Interviewer: What surface does this minibinder cover on its target, the flagellar protein FliS from Eubacteriales?

The target sequence is: MIEKEYLAGRVASANDAQLVAIVYEGLIDSLNESIDNIKKGDIQRLGESINKCREILAELIATLSGDSEIAMNYKSLYMYVNELITKAHISMDTEKLYEAVKVVTPLHEGWSELGEKLFKESIENGKASQAVSGMTYGNGYLNEQFTGSGNKWEKG

The 86-residue starting binder is: MTPEEKREVDAEVAEIMLFAGGAAGVYFSAEDASDEFRDRVLDLLAEFPKKLEDAIDEGEDEEALEELYEDFIEEVEELAEEEAEQ

In silico complex, binder last:
């Protein structure tokens, strides 16, 4: 589904909220790949898709700045998701991965909806800043993870 | 609305969404949380961006947006109190 060239084009034109949504989309895609790999019994591809999930979560955790309450709240959430992934990998059971998708989905949908709405308004009224304090540092990591050198987050 | 006022509202919306996701995440990740409680918290989080969008469409100000966030937190806290009593 997601090819590097397609994803790179989306990130190059995205605002900050849309970049957050793209990151959660990538995590959900990797979780769904892992579910499919468990169902198929494809142990090698399962290891690969699980590693994608872990890489996204590890970088999200590592790039959270400081000990602010908001950063600690998100660290708790991402650690919980990482635990679900680990349990699913050990047990070869899709239930924990479905739960992880359920956790991330409202975040993905919320940022996607808000990002599209704010983007439309910025075109009509000129560009608006969307700096999000703790998440701004996390988004910088994800721009590199999904697109190579991005041009959105370096300015935001 | 001026471009500057719009930028302030858009930034507030994004900040409120960030705080709502973080707050829900803390309650959802609680060690003793039941599956039913987790589902209810996620349902509240799933509906919250729609409330923000509706407020934007209606031209609500930052105070109204902050009230939406406070209402969200109150709902999550009420669910947490119900969970603790069981």
């Amino acid at each position: 589904m997601i090819e590097k060239e397609y994803l790179a084009g989306r990130v190059a034109s995205a605002n900050d909220a849309q970049l957050v949504a793209i990151v959660y989309e990538g995590l959900i895609d990797s979780l769904n790949e892992s579910i499919d790999n468990i169902k198929k019994g494809d142990i090698q591809r399962l290891g690969e898709s699980i590693n994608k999930c872990r890489e996204i979560l590890a970088e999200l955790i590592a790039t959270l700045s400081g000990d602010s309450e908001i950063a600690m709240n998100y660290k708790s959430l991402y650690m919980y998701v990482n635990e679900l992934i680990t349990k699913a990998h050990i047990s070869m059971d899709t239930e924990k991965l479905y739960e992880a998708v359920k956790v991330v989905t409202p975040l993905h949908e919320g940022w996607s909806e808000l990002g599209e709405k704010l983007f439309k308004e910025s075109i009509e009224n000129g560009k608006a800043s969307q700096a999000v304090s703790g998440m701004t540092y996390g988004n910088g990591y994800l721009n590199e993870q999904f697109t190579g050198s991005g041009n959105k987050w370096e300015k935001g | 609305m001026t471009p500057e006022e719009k930028r302030e509202v858009d930034a507030e919306v994004a900040e409120i969404m960030l705080f709502a996701g973080g707050a829900a995440g803390v309650y959802f990740s609680a060690e003793d949380a039941s599956d039913e409680f987790r589902d209810r918290v996620l349902d509240l989080l799933a509906e919250f961006p729609k409330k923000l969008e509706d407020a934007i469409d209606e031209g609500e100000d930052e105070e109204a947006l902050e009230e939406l966030y406070e209402d969200f937190i109150e709902e999550v806290e009420e669910l947490a109190e119900e969970e603790a009593e069981q």

Designer: It covers a helical surface with a hydrophobic middle, including the target's Ile70, Tyr74, Tyr80, Trp111 and Leu114, and a charged border, including Glu99, Lys102, Glu113, Lys117 and Glu121. The binder's first two helices lie across it. All structures and binding effects here are computed predictions, not laboratory measurements. Each mutant is compared with the reference, the best design up to that point.

Interviewer: What does F19Y do to the starting binder?

Designer: The predicted effect is positive, and this mutant becomes the reference. Position 19, in the binder's first helix, rests against target Ile70 with either ring. The added hydroxyl may suit a partly exposed site, but no new contact explains the gain.

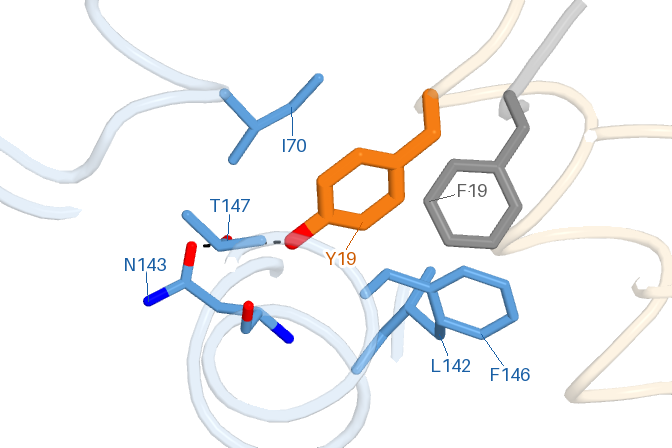
F19Y near target Ile70 and Phe146, with the old side chain gray, the new one orange and target residues blue. Dashes in these pictures mark polar contacts in a single prediction; some don't hold up in repeat predictions, and the text doesn't count them.

Interviewer: And K50R, in the second helix?

Designer: It has a positive predicted effect and is carried forward too. The lysine only grazes target Glu113, and the arginine has no lasting partner on FliS, so the contacts leave this unexplained.

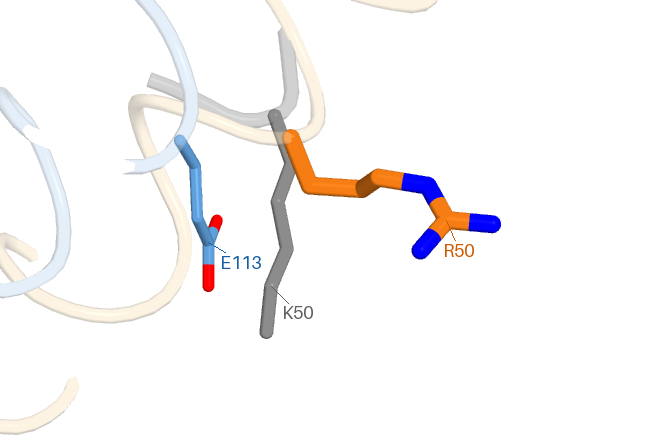
K50R beside target Glu113.

Interviewer: What happens with R38F?

Designer: The predicted effect is strongly negative. Arg38, in the binder's second helix, lies against target Tyr80, hydrogen bonds to it and forms a salt bridge with target Glu99. Phenylalanine can supply neither polar interaction, which may be why the mutant has no reliable placement on FliS.

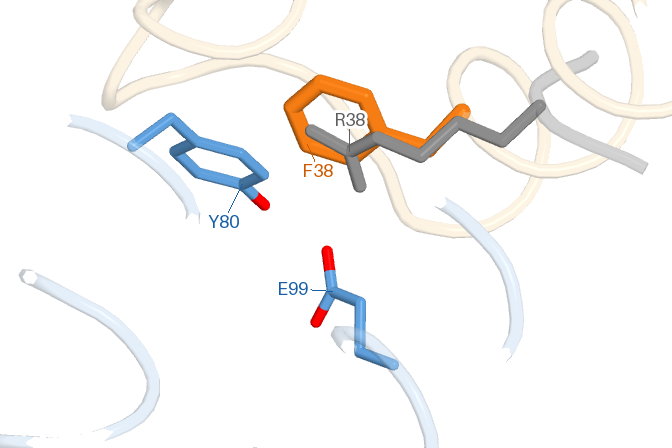
R38F with target Tyr80 and Glu99.

Interviewer: How about E53M, further along that helix?

Designer: It is predicted to be neutral, so the reference stays. The glutamate touches target Lys117 and Glu113, the latter a like charge. Methionine removes that repulsion and meets target Leu114 and Lys117, but binder Pro49 and Leu52 lose touch with Leu114. The gains and losses may cancel.

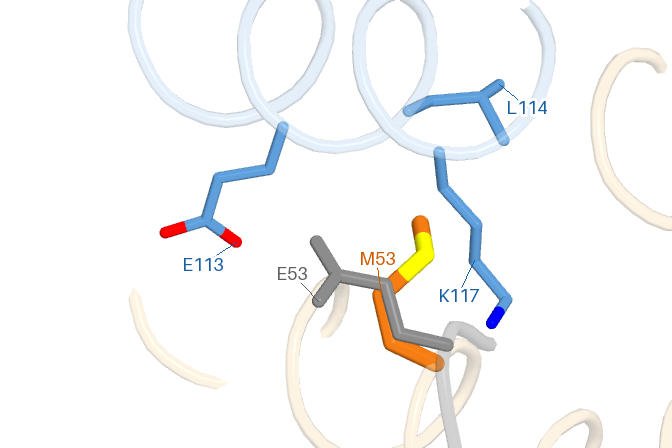
E53M among target Glu113, Leu114 and Lys117.

Interviewer: What comes of R7W+L18S in the first helix?

Designer: A large negative effect is predicted, and the binding mode becomes uncertain. In the reference, binder Arg7 touches target Lys127, while binder Leu18 nestles among target Ile70, Tyr74 and Trp111, its backbone hydrogen bonded to Tyr74. A small, polar serine would fill that hydrophobic site poorly, though the tryptophan may share the blame.

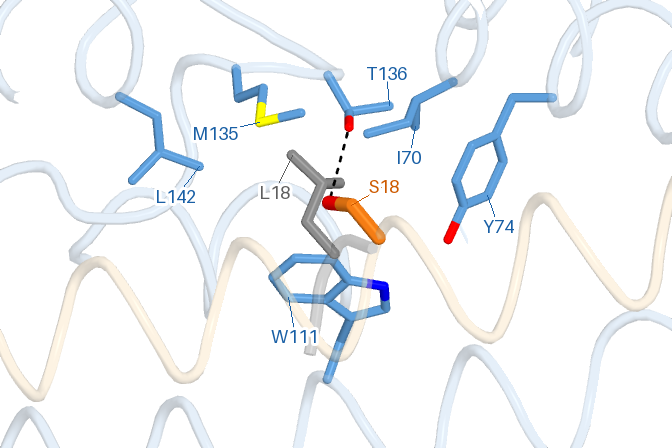
L18S with target residues including Ile70, Tyr74 and Trp111.

Interviewer: What about E70R, in the third helix?

Designer: The predicted effect is neutral, and it is not kept. Neither side chain holds a contact with FliS, which may explain why reversing the charge matters little, although binder Leu42 slips away from target Pro106.

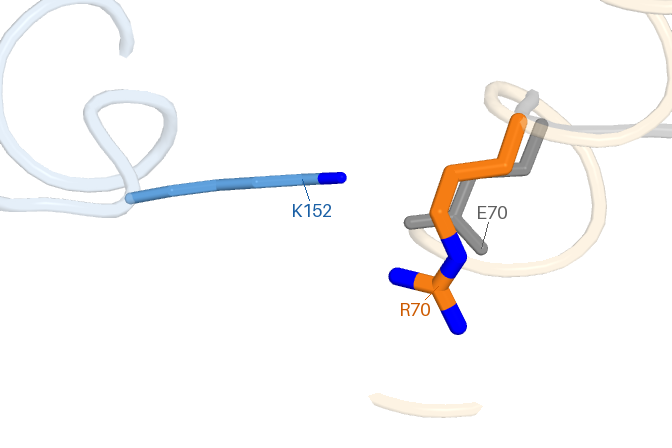
E70R with target Lys152.

Interviewer: And its neighbour, Y69V?

Designer: Here the predicted effect is sharply negative. Binder Tyr69 has no stable contact with the target either, yet the mutant cannot be placed with confidence. The interface offers no explanation. Perhaps the ring supports the binder's own fold, which the smaller, less helix-friendly valine cannot.

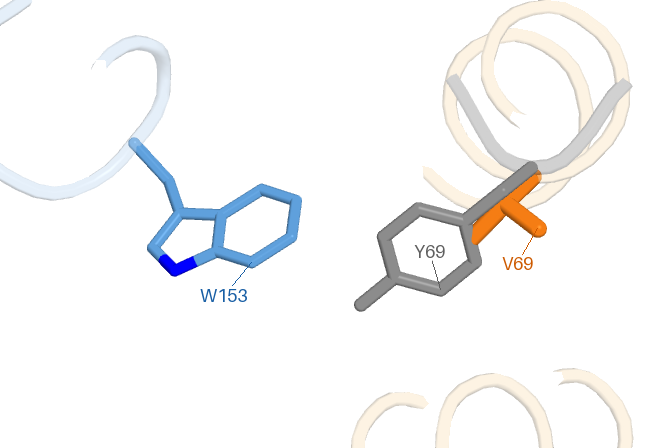
Y69V laid onto the reference pose, with target Trp153.

Interviewer: How does A11I+L52M fare?

Designer: Its predicted effect is strongly negative. Ala11 in the binder's first helix just brushes target Ala131, and Leu52 in the second leans on target Leu114. Extra bulk or altered shape could disturb the fit, but the mutant gives no dependable complex, and neither mutation is isolated.

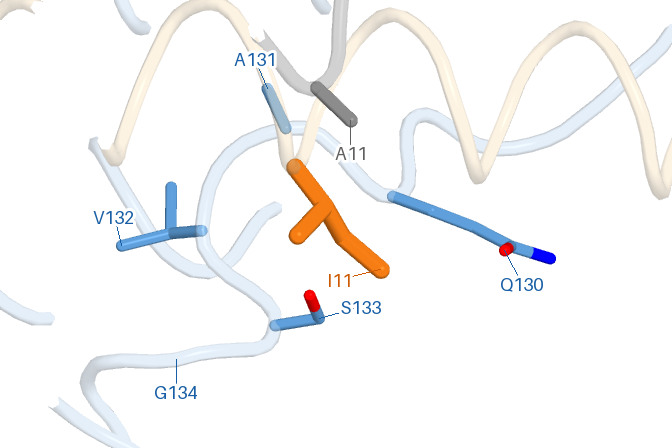
A11I laid onto the reference pose, near target Gln130 to Gly134.

Interviewer: What does Y19T do?

Designer: The prediction is strongly negative. Binder Tyr19 covers target Ile70, whereas with threonine no clear binding arrangement emerges. Since phenylalanine and tyrosine both make that contact, the position probably needs the reach and surface of a large ring.

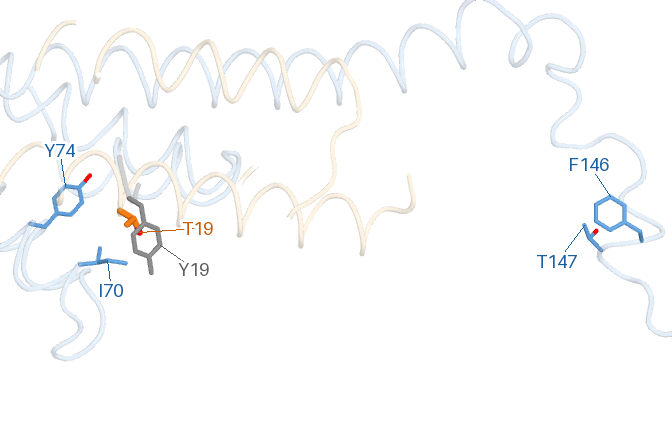
Y19T with target Ile70, Tyr74, Phe146 and Thr147.

Interviewer: And L52A+I56F, both in the second helix?

Designer: Together they have a large negative predicted effect. Binder Leu52 and Ile56 sit against target Leu114 and Lys117 respectively, and the mutant's position is too uncertain to assign contacts. Alanine may leave a gap, or phenylalanine may crowd its neighbours.

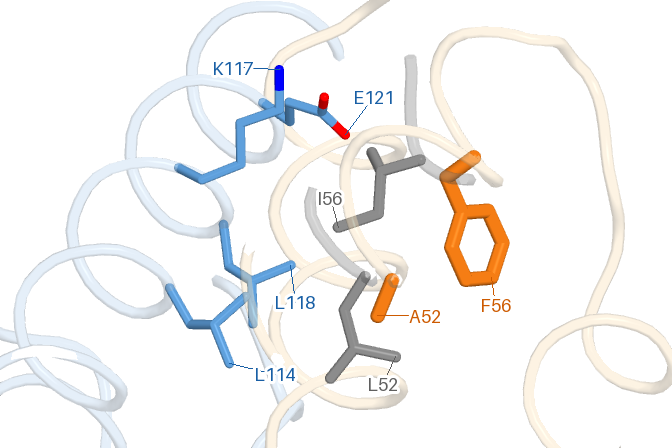
L52A+I56F laid onto the reference pose, with target Leu114, Lys117, Leu118 and Glu121.

Interviewer: What about E15Y, in the first helix?

Designer: It comes out neutral in the prediction, leaving the reference unchanged. The glutamate has no persistent target contact, and the tyrosine only skims target Gly9. The binder shifts, and its Leu42 leaves target Pro106, so the ring seems to add little.

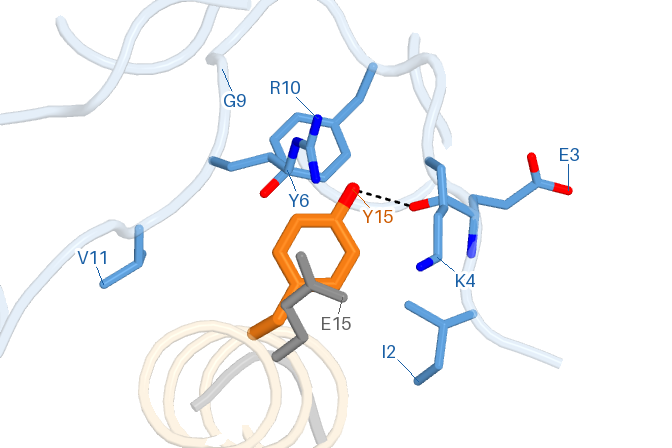
E15Y near target Tyr6, Gly9 and Arg10.

Interviewer: How does D10L+V13A+E53M compare?

Designer: The predicted effect is positive, making this the new reference. Binder Asp10 touches target Leu118 but sits near the like charge of Glu121. Leucine lies along target Lys117, Leu118 and Glu121 without that repulsion. Binder Ala13 keeps only a trace of valine's contact with target Leu114, while binder Met53 spreads over target Gly110, Glu113, Leu114 and Lys117.

The binder also shifts: its Leu18 gains target Leu64, its Met17 loses target Leu114, and target Tyr80 loses both its contact with binder Ser29 and its hydrogen bond from binder Arg38. Replacing acids near target glutamates plausibly helps, but E53M alone is neutral, so the gain seems to need at least one of its companions.

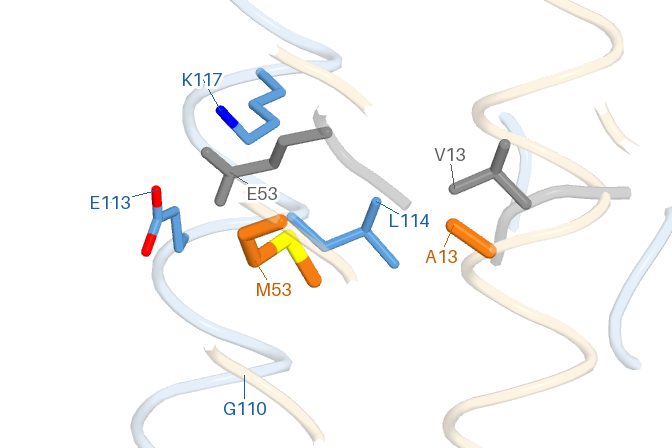
V13A+E53M with target Gly110, Glu113, Leu114 and Lys117.

Interviewer: What follows from L42T+I56T?

Designer: A strongly negative effect is predicted. In the second helix, binder Thr42 still meets target Lys102 as leucine does, but binder Thr56 hardly reaches target Lys117, where isoleucine fits. Binder Leu10 also loses target Glu121. Threonine offers less hydrophobic surface and favors helices less, which could matter at either site.

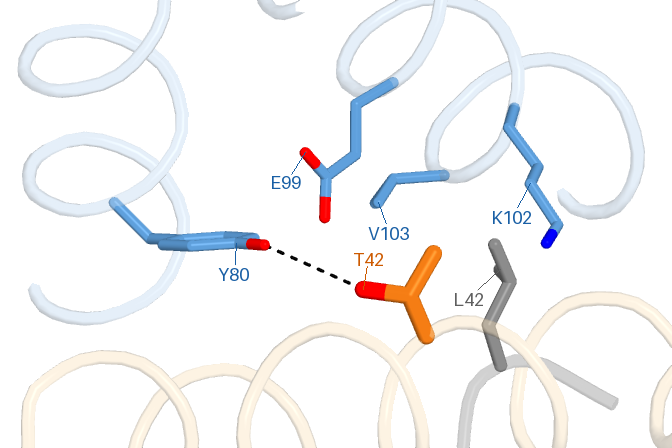
L42T with target Tyr80, Glu99, Lys102 and Val103.

Interviewer: And K6H+A14Y+L42E?

Designer: The net predicted effect is neutral, so none is kept. Histidine retains lysine's contact with target Glu121. Binder Tyr14 extends from alanine's partner, target Trp111, to target Ala12, Asp16, Ala17 and Leu114. Binder Glu42 stays against target Lys102, adds a salt bridge to it and touches target Val103. The cost of burying polar groups may offset these extra contacts.

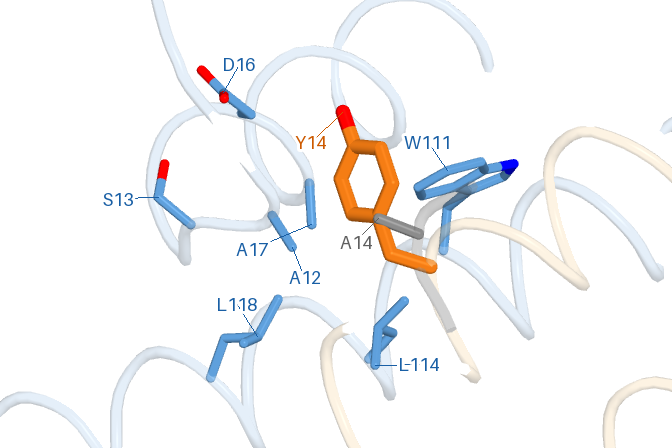
A14Y among target residues including Ala12, Asp16, Trp111 and Leu114.

Interviewer: What about A11I+A14Y+E15Y, all in the first helix?

Designer: This is also predicted to be neutral, and the reference holds. Binder Tyr14 keeps target Trp111 and adds target Asp16 and Ala17, while binder positions 11 and 15 have no firm target contact before or after. A11I is tolerated here, which casts some suspicion on L52M in the earlier pair, though the background differs.

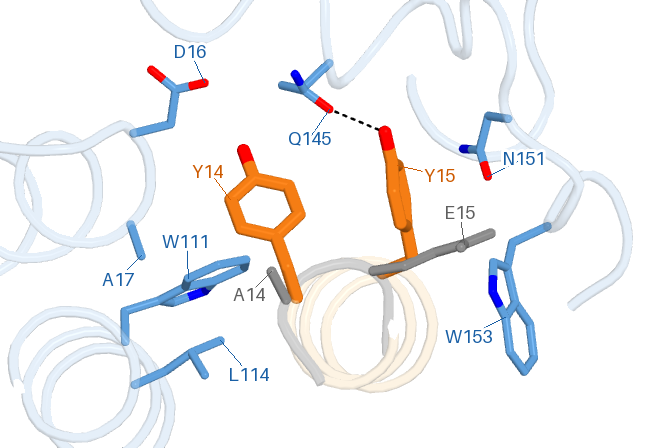
A14Y+E15Y near target Asp16, Ala17 and Trp111, with the old binder laid onto the new pose.

Interviewer: What does R38L do?

Designer: Its predicted effect is negative. Both side chains rest on target Tyr80, while binder Phe28 gains target Leu77 and binder Leu18 loses target Leu64. Arginine makes no steady polar contact in this reference, but with phenylalanine also losing ground, a positive charge near target Glu99 may be what counts.

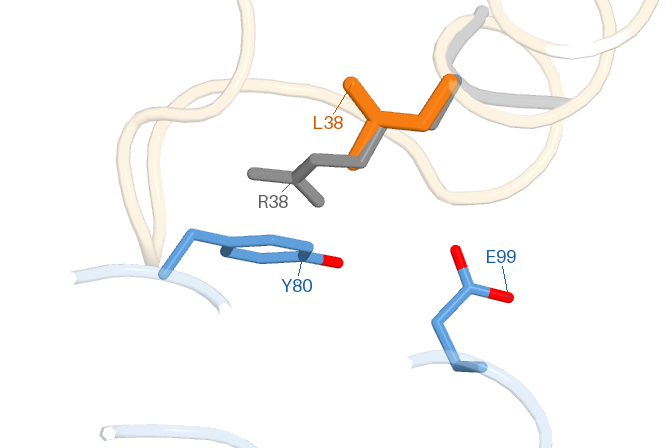
R38L with target Tyr80 and Glu99, the old binder laid onto the new pose.

Interviewer: How about F28L+P49M?

Designer: A positive effect is predicted, and both mutations are kept. In the first helix, binder position 28 trades target Tyr80 and Val103 for Leu77. In the second, proline's contact with target Pro106 gives way to methionine's light touch on Pro106 and Gly110. Binder Met17 regains target Leu114, binder Ser29 returns to target Tyr80, and binder Arg38 hydrogen bonds to that tyrosine again, though binder Leu18 loses target Leu64. Removing a proline may steady the helix, and the smaller leucine may let it settle, but their contributions cannot be separated.

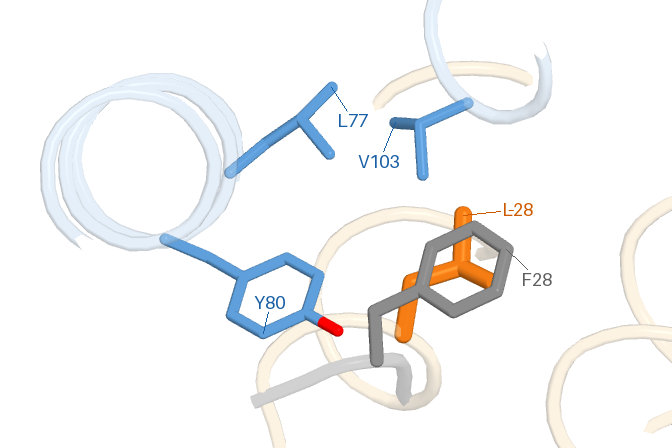
F28L with target Leu77, Tyr80 and Val103.

Interviewer: Which design ranks best overall?

Designer: The one carrying D10L+V13A+F19Y+F28L+P49M+K50R+E53M, whose predicted effect relative to the start is strongly positive.

Its sequence is: MTPEEKREVLAEAAEIMLYAGGAAGVYLSAEDASDEFRDRVLDLLAEFMRKLMDAIDEGEDEEALEELYEDFIEEVEELAEEEAEQ

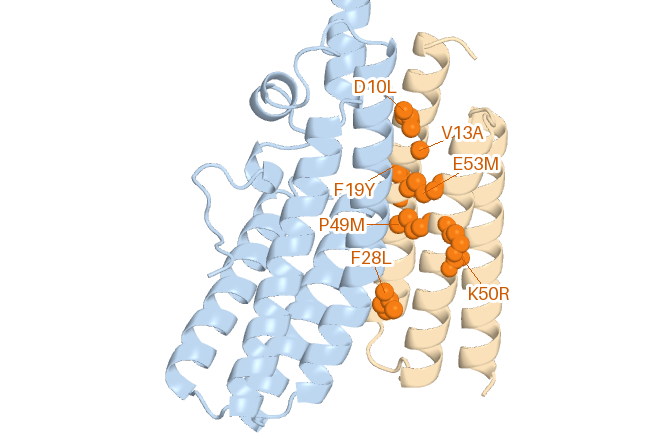
The final complex, with the target pale blue, the binder pale orange and side chains that differ from the start as orange spheres.

Interviewer: So what does FliS want from a binder?

Designer: The predictions favor a hydrophobic first-helix face: binder Met17 and Leu18 on target Trp111, an aromatic residue at 19, preferably tyrosine, on target Ile70, and backbone hydrogen bonds to target Tyr74. Near target Glu113 and Glu121, they favor leucine at binder position 10 and methionine at 53 over acids, in combination with alanine at 13. Binder Leu28 and Met49 are favored as a pair, and arginine at 50 for unclear reasons.

At the border, the best design pairs its Arg38 with target Tyr80 and Glu99, its Asp39 with target Lys102, and its Ile56 and Asp57 with target Lys117. The predictions argue against hydrophobic replacements for binder Arg38 and against shrinking binder Tyr19 or Tyr69, even though the latter lies outside the interface. Less certainly, since the evidence comes from combined mutations, they favor leaving binder Leu18, Leu52 and Ile56 alone.